# Fitting a nanobody to a DUF5655 protein

Our target is a DUF5655 domain-containing protein from Actinomycetota. The site spans several beta strands, a short helix and neighbouring loops, mixing hydrophobic and polar side chains.

Target sequence: METGRTPEEFFTGHPFALAVFERVLEISRGAAPVAVRVSTSQVALRVRHGFASVWLPGQYLRHPDAEVVVSIALGRHVDSPRFKEVVHPSSKHWIHHLEVRALADLDDEVAGWLREAAERAG

Starting nanobody: EVQLVESGGGLVQAGGSLRLSCAASGFTSSYSKNGWYRQAPGKQRVVVASIFGDGGTNYPDSVKGRFTISRDNAKNTVYLQMNSLKPEDTAVYYCAKIYLGVFDDVHWGQGTQVTVSS

A model of the two together, with the target as the first chain:
């Protein structure tokens, strides 16, 4: 459910995660008219439907390996060691979880995945 | 699609025990968090146990030492063992699962009634 919170409020106390979100949004808006939805669990990026989200794994793991995760929904399974986990919640969607430890991790390869996801969602 | 089915509720005398089960269908993720919540008549739904994706647990003081959450990943099932039950534990108990992806928020079961007689 959408919470009415802003991304800044969701990421209170997490300036790096907010910076990651802002970079992901910037990249994605280069490809599509992206809207933002803040829920209790994540900050989601949407066109016709959701294609990516940014969230705090400490909400779900007592001992997370990273402060922030970017999830990317694609119509295919991308076999990359960069993803901590890939889940297949439906026949048409593969969700790829990328742990981000520096803004430099959001490189051209990641930007390509985000643009593909955004274009697929329009 | 994630579906959650609770079972194991019923009527029990104070001091007794019940074990609730929550069977989940659909996909799994290492980032999932499961919880048990309860809602008494006229009150808000509140958490009574949670289990993190890496196995850590958390309980409010009102049930700590009496309630135990556990998870069987092979069966995709979460349990709530409730001991030393009190009339104040009377409520509808719900399991909840949060999984992380671009489409969903919290998934709730339909609930199971627990009634503790004095």

All structures, and every verdict on binding, are computed rather than measured. Numbering runs sequentially along each chain, without an antibody scheme. Each round makes substitutions in the best binder so far, which we'll call the template.

## CDR1 and its neighbours

We begin with serine 30 to arginine in CDR1 and tyrosine 99 to leucine in CDR3. The pair ranks better and becomes the template. Arg30 keeps the backbone hydrogen bond to target Glu85 and trades serine's side-chain bond for packing against target Lys84 and Glu85, despite the lysine's like charge. Leu99 only grazes target Gln42, where tyrosine had no steady contact. We can't tell which substitution helps.

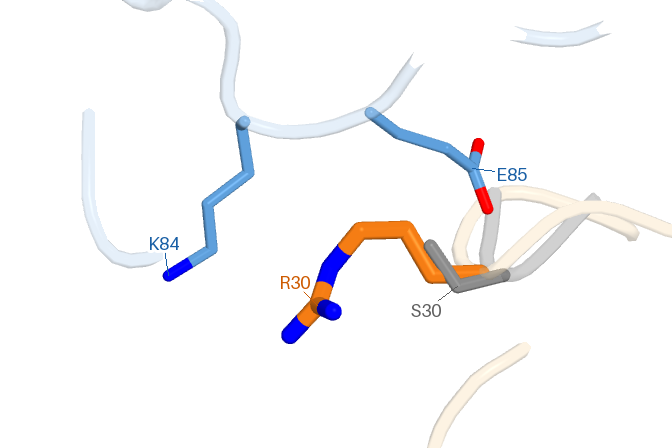
Serine 30 to arginine, with the old side chain gray, the new one orange, and target Lys84 and Glu85 blue. Only one of the repeated predictions is pictured each time, with dashes for its possible hydrogen bonds; the discussion ignores those that don't recur across predictions.

Next come arginine 30 to serine, serine 32 to glutamate, isoleucine 98 to glycine and leucine 99 to tyrosine. This ranks worse. Besides undoing the previous round, it removes Ile98's packing against target Tyr60, which Glu32 hardly reaches. Binder Gly101 also loses its backbone hydrogen bonds, so there are several possible causes.

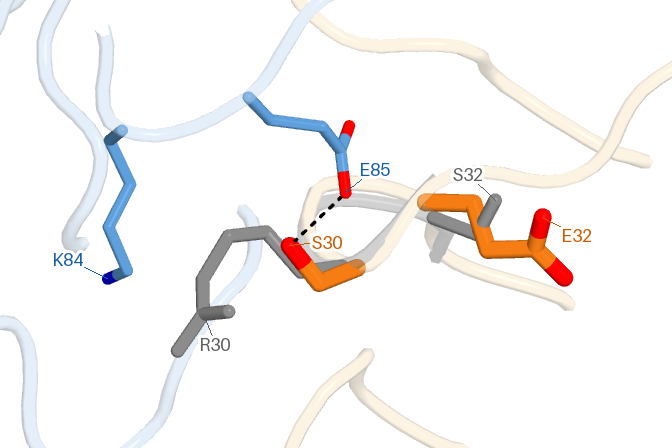
Arginine 30 to serine and serine 32 to glutamate, with target Lys84 and Glu85.

Now take phenylalanine 27 to serine, threonine 28 to methionine and tyrosine 31 to lysine, plus phenylalanine 52 to tyrosine in CDR2. The design ranks far worse. It has no reliable pose, so we can only consider the old contacts. Phe27 lay against target Val87 and Pro89, while Tyr31 nestled among target Trp55, Leu61 and His97 and hydrogen-bonded to Glu99. Losing those rings is a plausible cause.

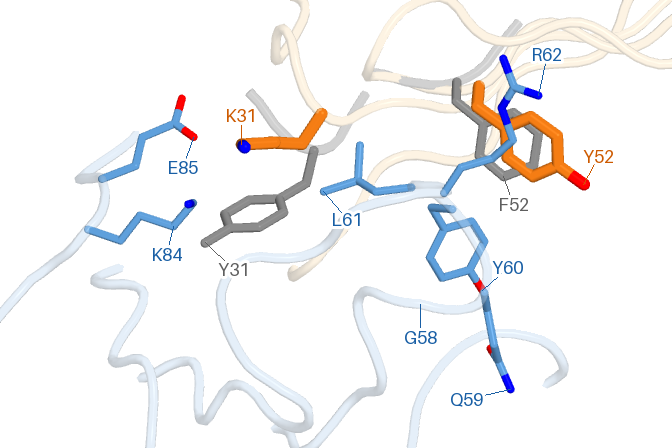
Tyrosine 31 to lysine and phenylalanine 52 to tyrosine, with target Gly58 through Arg62, Lys84 and Glu85.

## CDR2 and the loop after the helix

Aspartate 54 to glutamine, on its own, ranks worse. The aspartate hydrogen-bonds to the backbone of target Arg62 and His63, whereas glutamine keeps only the packing against target Leu61. A short carboxylate probably suits the backbone NH groups of this loop better than a longer, neutral amide.

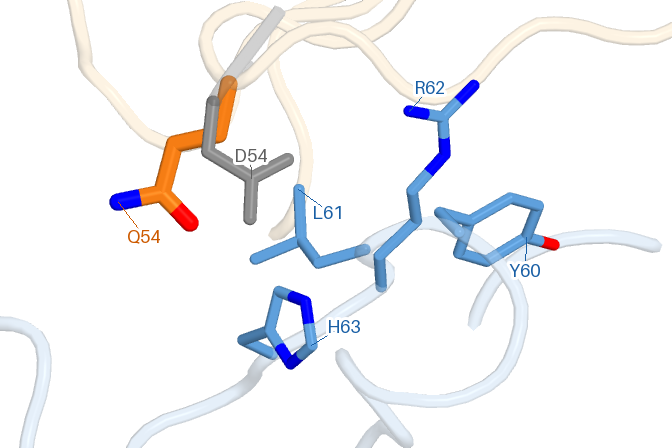
Aspartate 54 to glutamine, beside target Tyr60 through His63.

With phenylalanine 27 to leucine and glycine 53 to leucine, the binder again ranks worse. Leu27 keeps target Pro89 but exchanges Val87 for His88. Leu53 reaches target Leu61, but glycine's backbone-to-backbone hydrogen bond with target Tyr60 disappears. Either change could be responsible.

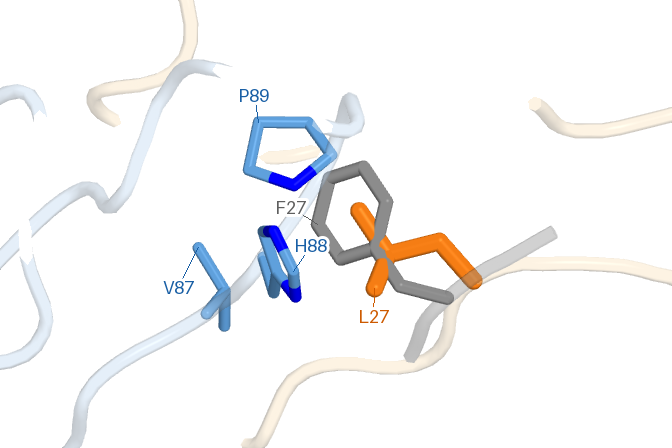
Phenylalanine 27 to leucine, with target Val87, His88 and Pro89.

What about glycine 56 to asparagine? It ranks far worse. Asparagine packs against and hydrogen-bonds to target Arg62, which glycine scarcely met. However, binder Asp54 stops packing against that arginine, and binder Thr57 loses its backbone bond to it. The new contact seems to come at its neighbours' expense in this template.

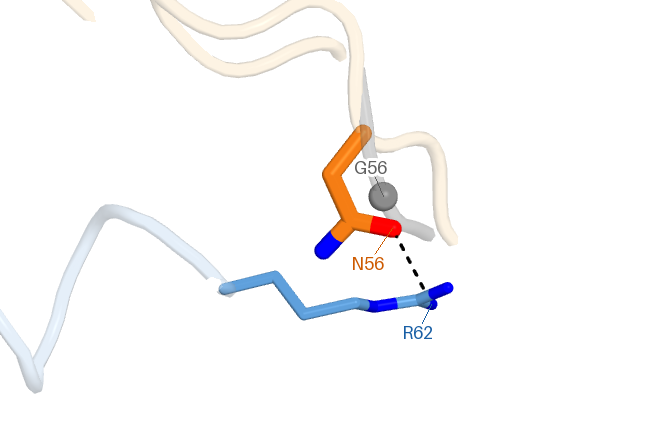
Glycine 56 to asparagine, beside target Arg62.

## CDR3 on the strands, CDR2 at the helix

Valine 102 to glycine, in CDR3, ranks better and gives us a new template. Valine rested on target Gly50, Phe51, Ala52 and Ala73; glycine instead makes a backbone hydrogen bond to target Gln42. Binder Phe103 gains target Phe51, and binder Leu100 gains a backbone bond to target His97, although binder Gly101 loses its bonds. Glycine's flexibility may let the loop settle more comfortably.

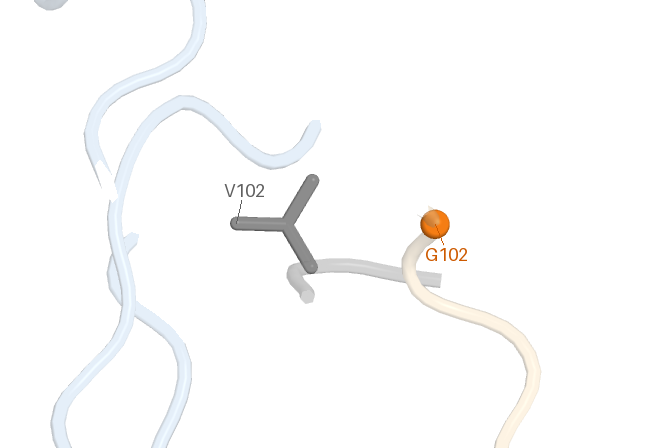
Valine 102 to glycine, with the old binder laid onto the new pose.

Back in CDR2, aspartate 54 to tyrosine ranks worse. Like glutamine, the ring touches target Leu61 but gives up the hydrogen bonds to the backbone of target Arg62 and His63. New contacts in CDR3 apparently don't make up for them.

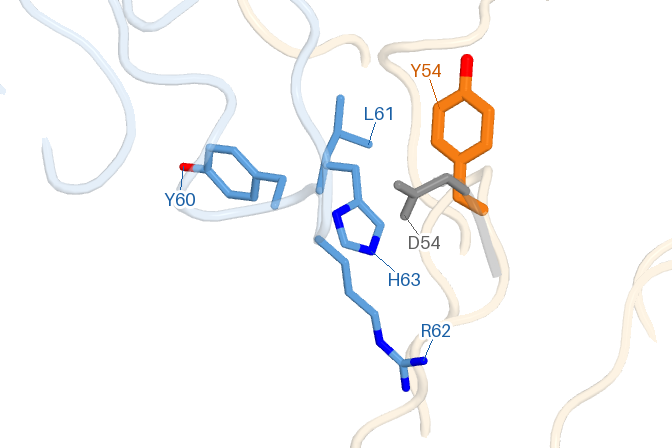
Aspartate 54 to tyrosine, beside target Tyr60 through His63.

The next round, phenylalanine 103 to leucine, also ranks worse. The ring covers a patch formed by target Ala44, Gly50, Phe51, Ala52 and Ala73, while leucine here merely brushes target Pro89. Leaving that hydrophobic patch probably accounts for the drop.

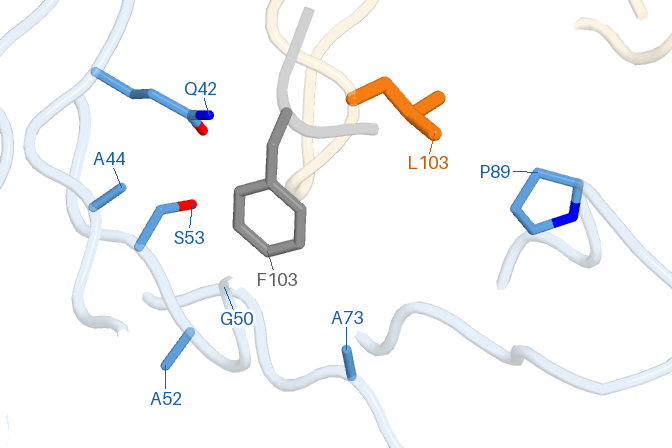
Phenylalanine 103 to leucine, with target Ala44, Gly50, Ala52, Ala73 and Pro89.

Changing phenylalanine 52 to glutamate gives a design that ranks worse. Phenylalanine lies along target Tyr60, Leu61 and Arg62, but glutamate makes only glancing contact with Tyr60. Binder Gly53 also loses its backbone bond there. A charged group seems a poor replacement for that broad nonpolar face.

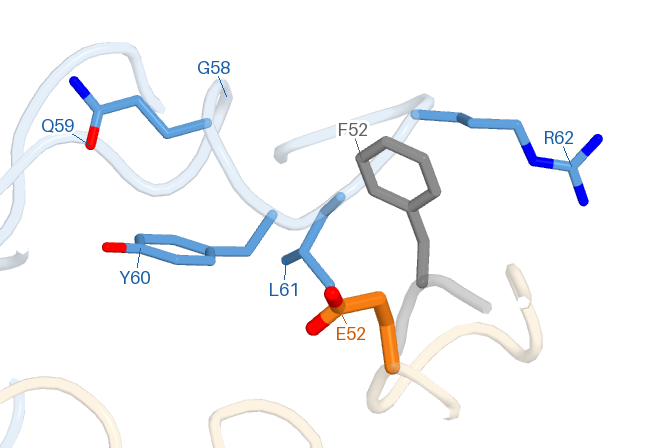
Phenylalanine 52 to glutamate, with target Gly58 through Arg62.

Glycine 101 to alanine ranks about the same, so the template keeps its glycine. Alanine turns a faint contact with target Pro89 into packing. There appears to be room for a methyl group, but little reward for it.

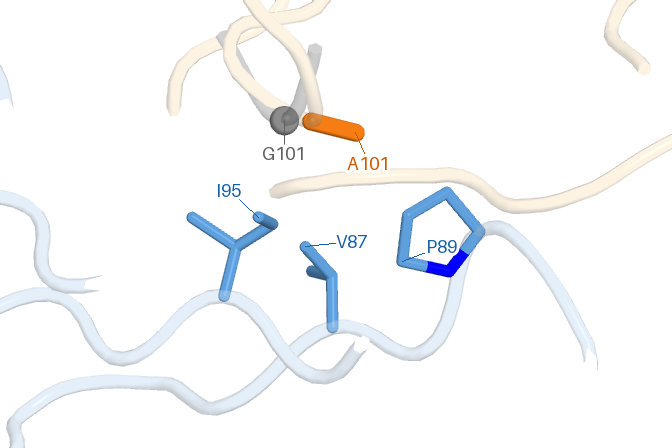
Glycine 101 to alanine, near target Val87, Pro89 and Ile95.

Now pair asparagine 58 to lysine with phenylalanine 103 to leucine. Together they rank worse. Neither residue at position 58 holds a steady target contact, and Leu103 leaves the ring's patch for target His93. Binder Arg30 gains a salt bridge with target Asp65, but binder Phe52 loses target Leu61 and Arg62.

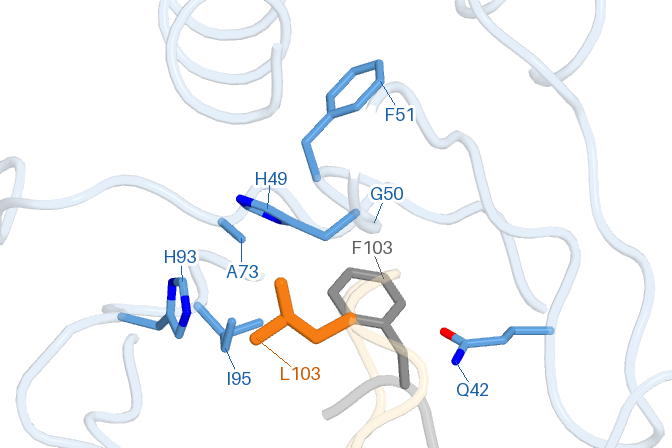
Phenylalanine 103 to leucine, with target Gly50, Phe51, Ala73 and His93.

Then we have serine 32 to glutamate, glycine 56 to asparagine, asparagine 58 to lysine and phenylalanine 103 to leucine. This combination ranks better, and all four enter the template. Asn56 and Lys58 hydrogen-bond to the backbone of target Tyr60 and Gln59, respectively. Leu103 now stays on target Gly50, Phe51 and Ala52, while Glu32 has no steady partner. Binder Arg30 reaches target Asp65 and the backbone of His63.

Notice that each substitution has already appeared in a design that ranks worse. Adding Glu32 and Asn56 to the previous round's pair reverses its outcome, which suggests that these residues depend on one another. No single one can take the credit.

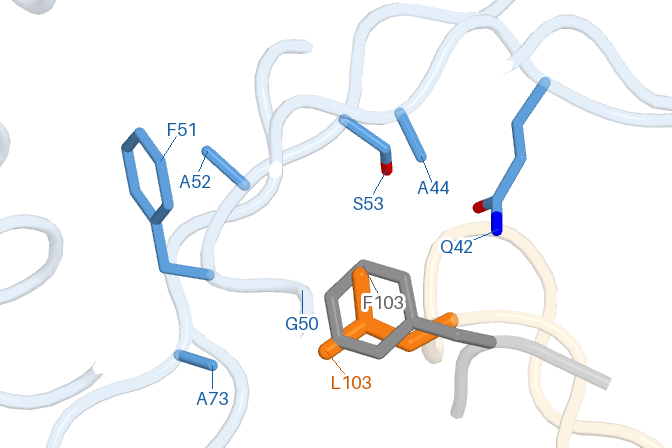
Phenylalanine 103 to leucine, with target Ala44, Gly50, Phe51, Ala52 and Ala73.

## Across the three binding loops

Consider phenylalanine 27 to serine, serine 29 to arginine, glycine 53 to isoleucine and aspartate 104 to valine. The result ranks far worse. Ser27 gives up the packing against target Val87 and Pro89, and Arg29 loses the hydrogen bond to target Glu85. Valine's side chain cannot replace Asp104's bonds to target Ser39, Ser41 and Gln42. Ile53 does pack against target Leu61, apparently too little to offset these losses.

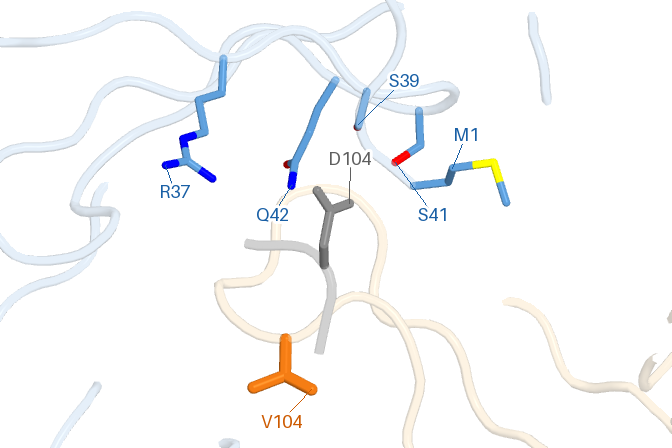
Aspartate 104 to valine, with target Ser39, Ser41 and Gln42.

Within CDR3, leucine 100 to tyrosine with glycine 102 to isoleucine ranks far worse too. The local contacts don't explain it: Tyr100 keeps target Trp55 and Tyr60 and adds Ser41, while Ile102 meets target Ile95. Farther away, binder Arg30, Asn56 and Lys58 lose their bonds to the target backbone, so the extra bulk may disturb how the nanobody sits.

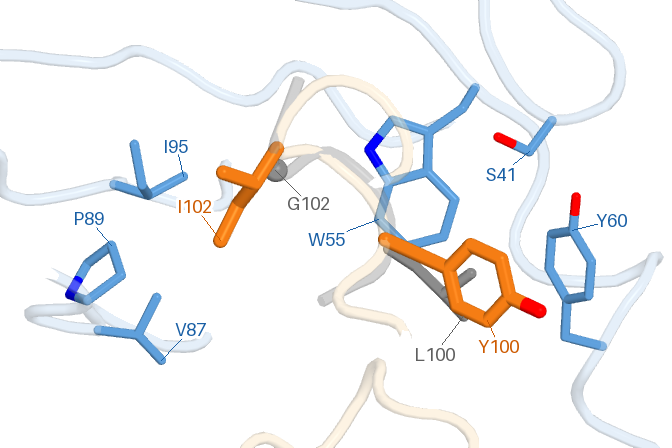
Leucine 100 to tyrosine and glycine 102 to isoleucine, with target Ser41, Trp55, Tyr60 and Ile95.

Another round combines threonine 28 to valine, serine 29 to phenylalanine, aspartate 54 to glutamate and aspartate 104 to arginine. It ranks far worse. Phe29 loses the bond to target Glu85, and neither Val28 nor Arg104 holds a steady contact. Glu54 keeps its charge yet misses the backbone of target Arg62, hinting that length matters, though its effect isn't isolated.

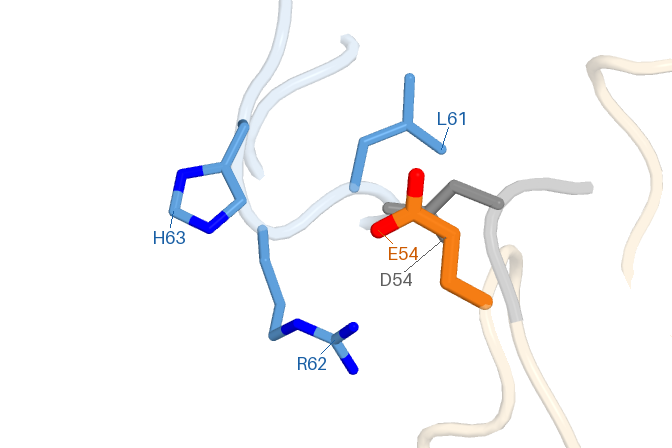
Aspartate 54 to glutamate, beside target Leu61, Arg62 and His63.

How about threonine 28 to phenylalanine with aspartate 54 to valine? This also ranks far worse. Neither new side chain engages the target steadily. Threonine made little contact anyway, but aspartate held target Leu61 and the Arg62 backbone, making it the likelier loss. Binder Arg30's salt bridge goes as well.

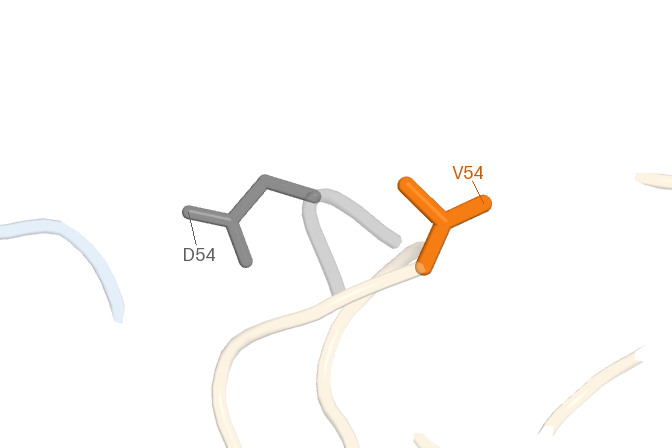
Aspartate 54 to valine, with the old binder laid onto the new pose.

In CDR1, serine 29 to glutamate and tyrosine 31 to valine together rank far worse. The pose shifts, and although Glu29 hydrogen-bonds to target His97, Val31 retains none of tyrosine's packing or its bond to target Glu99. Valine is probably too short to fill that space, and placing Glu29 against target Glu85 may add repulsion.

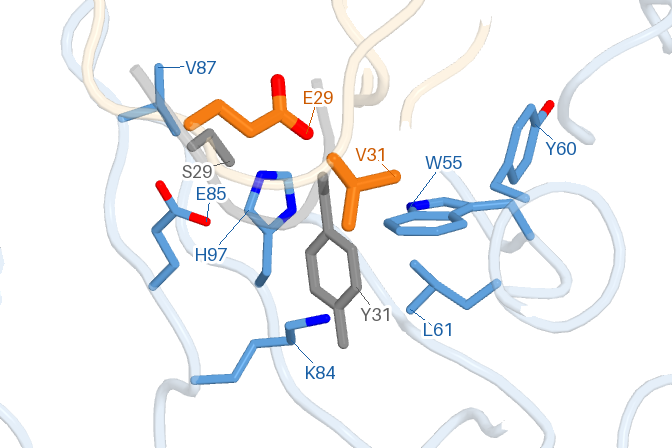
Tyrosine 31 to valine and serine 29 to glutamate, with target Trp55, Leu61, Glu85 and His97.

## The whole interface

The best design is the template from round thirteen, carrying Arg30, Glu32, Asn56, Lys58, Leu99, Gly102 and Leu103. It ranks far better than the start, and its interface is predicted with confidence.

Final sequence: EVQLVESGGGLVQAGGSLRLSCAASGFTSRYEKNGWYRQAPGKQRVVVASIFGDGNTKYPDSVKGRFTISRDNAKNTVYLQMNSLKPEDTAVYYCAKILLGGLDDVHWGQGTQVTVSS

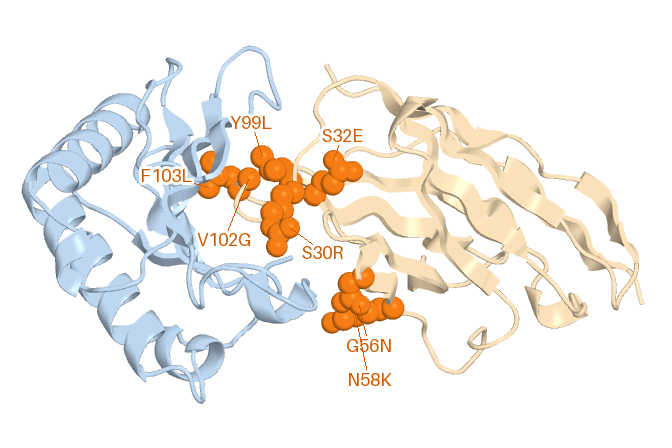
The final complex, with the target pale blue, the binder pale orange and side chains that differ from the start as orange spheres.

So what does this target want? In CDR1, the predictions favor aromatic rings: Phe27 against target Val87 and Pro89, and Tyr31 against target Trp55 and His97, bonded to Glu99. Between them, a small Ser29 bonds to target Glu85, and a long, positive Arg30 reaches target Asp65.

In CDR2, they favor Phe52 against target Tyr60, with polar side chains that meet the target's backbone. The short Asp54 has the clearest support, while Asn56 and Lys58 are favored only in combination, alongside Glu32 and Leu103.

In CDR3, the preferred arrangement has leucines at 99 and 100 on the target's hydrophobic surfaces, a flexible Gly102, a nonpolar residue at 103 seated by target Phe51, and Asp104 bonded to target Ser39, Ser41 and Gln42.

The predictions argue against replacing Asp54 or putting glutamate at 52. Less directly, since those substitutions come in groups, they also disfavor stripping CDR1 of its rings, replacing Asp104, or adding bulk at 53, 100 and 102.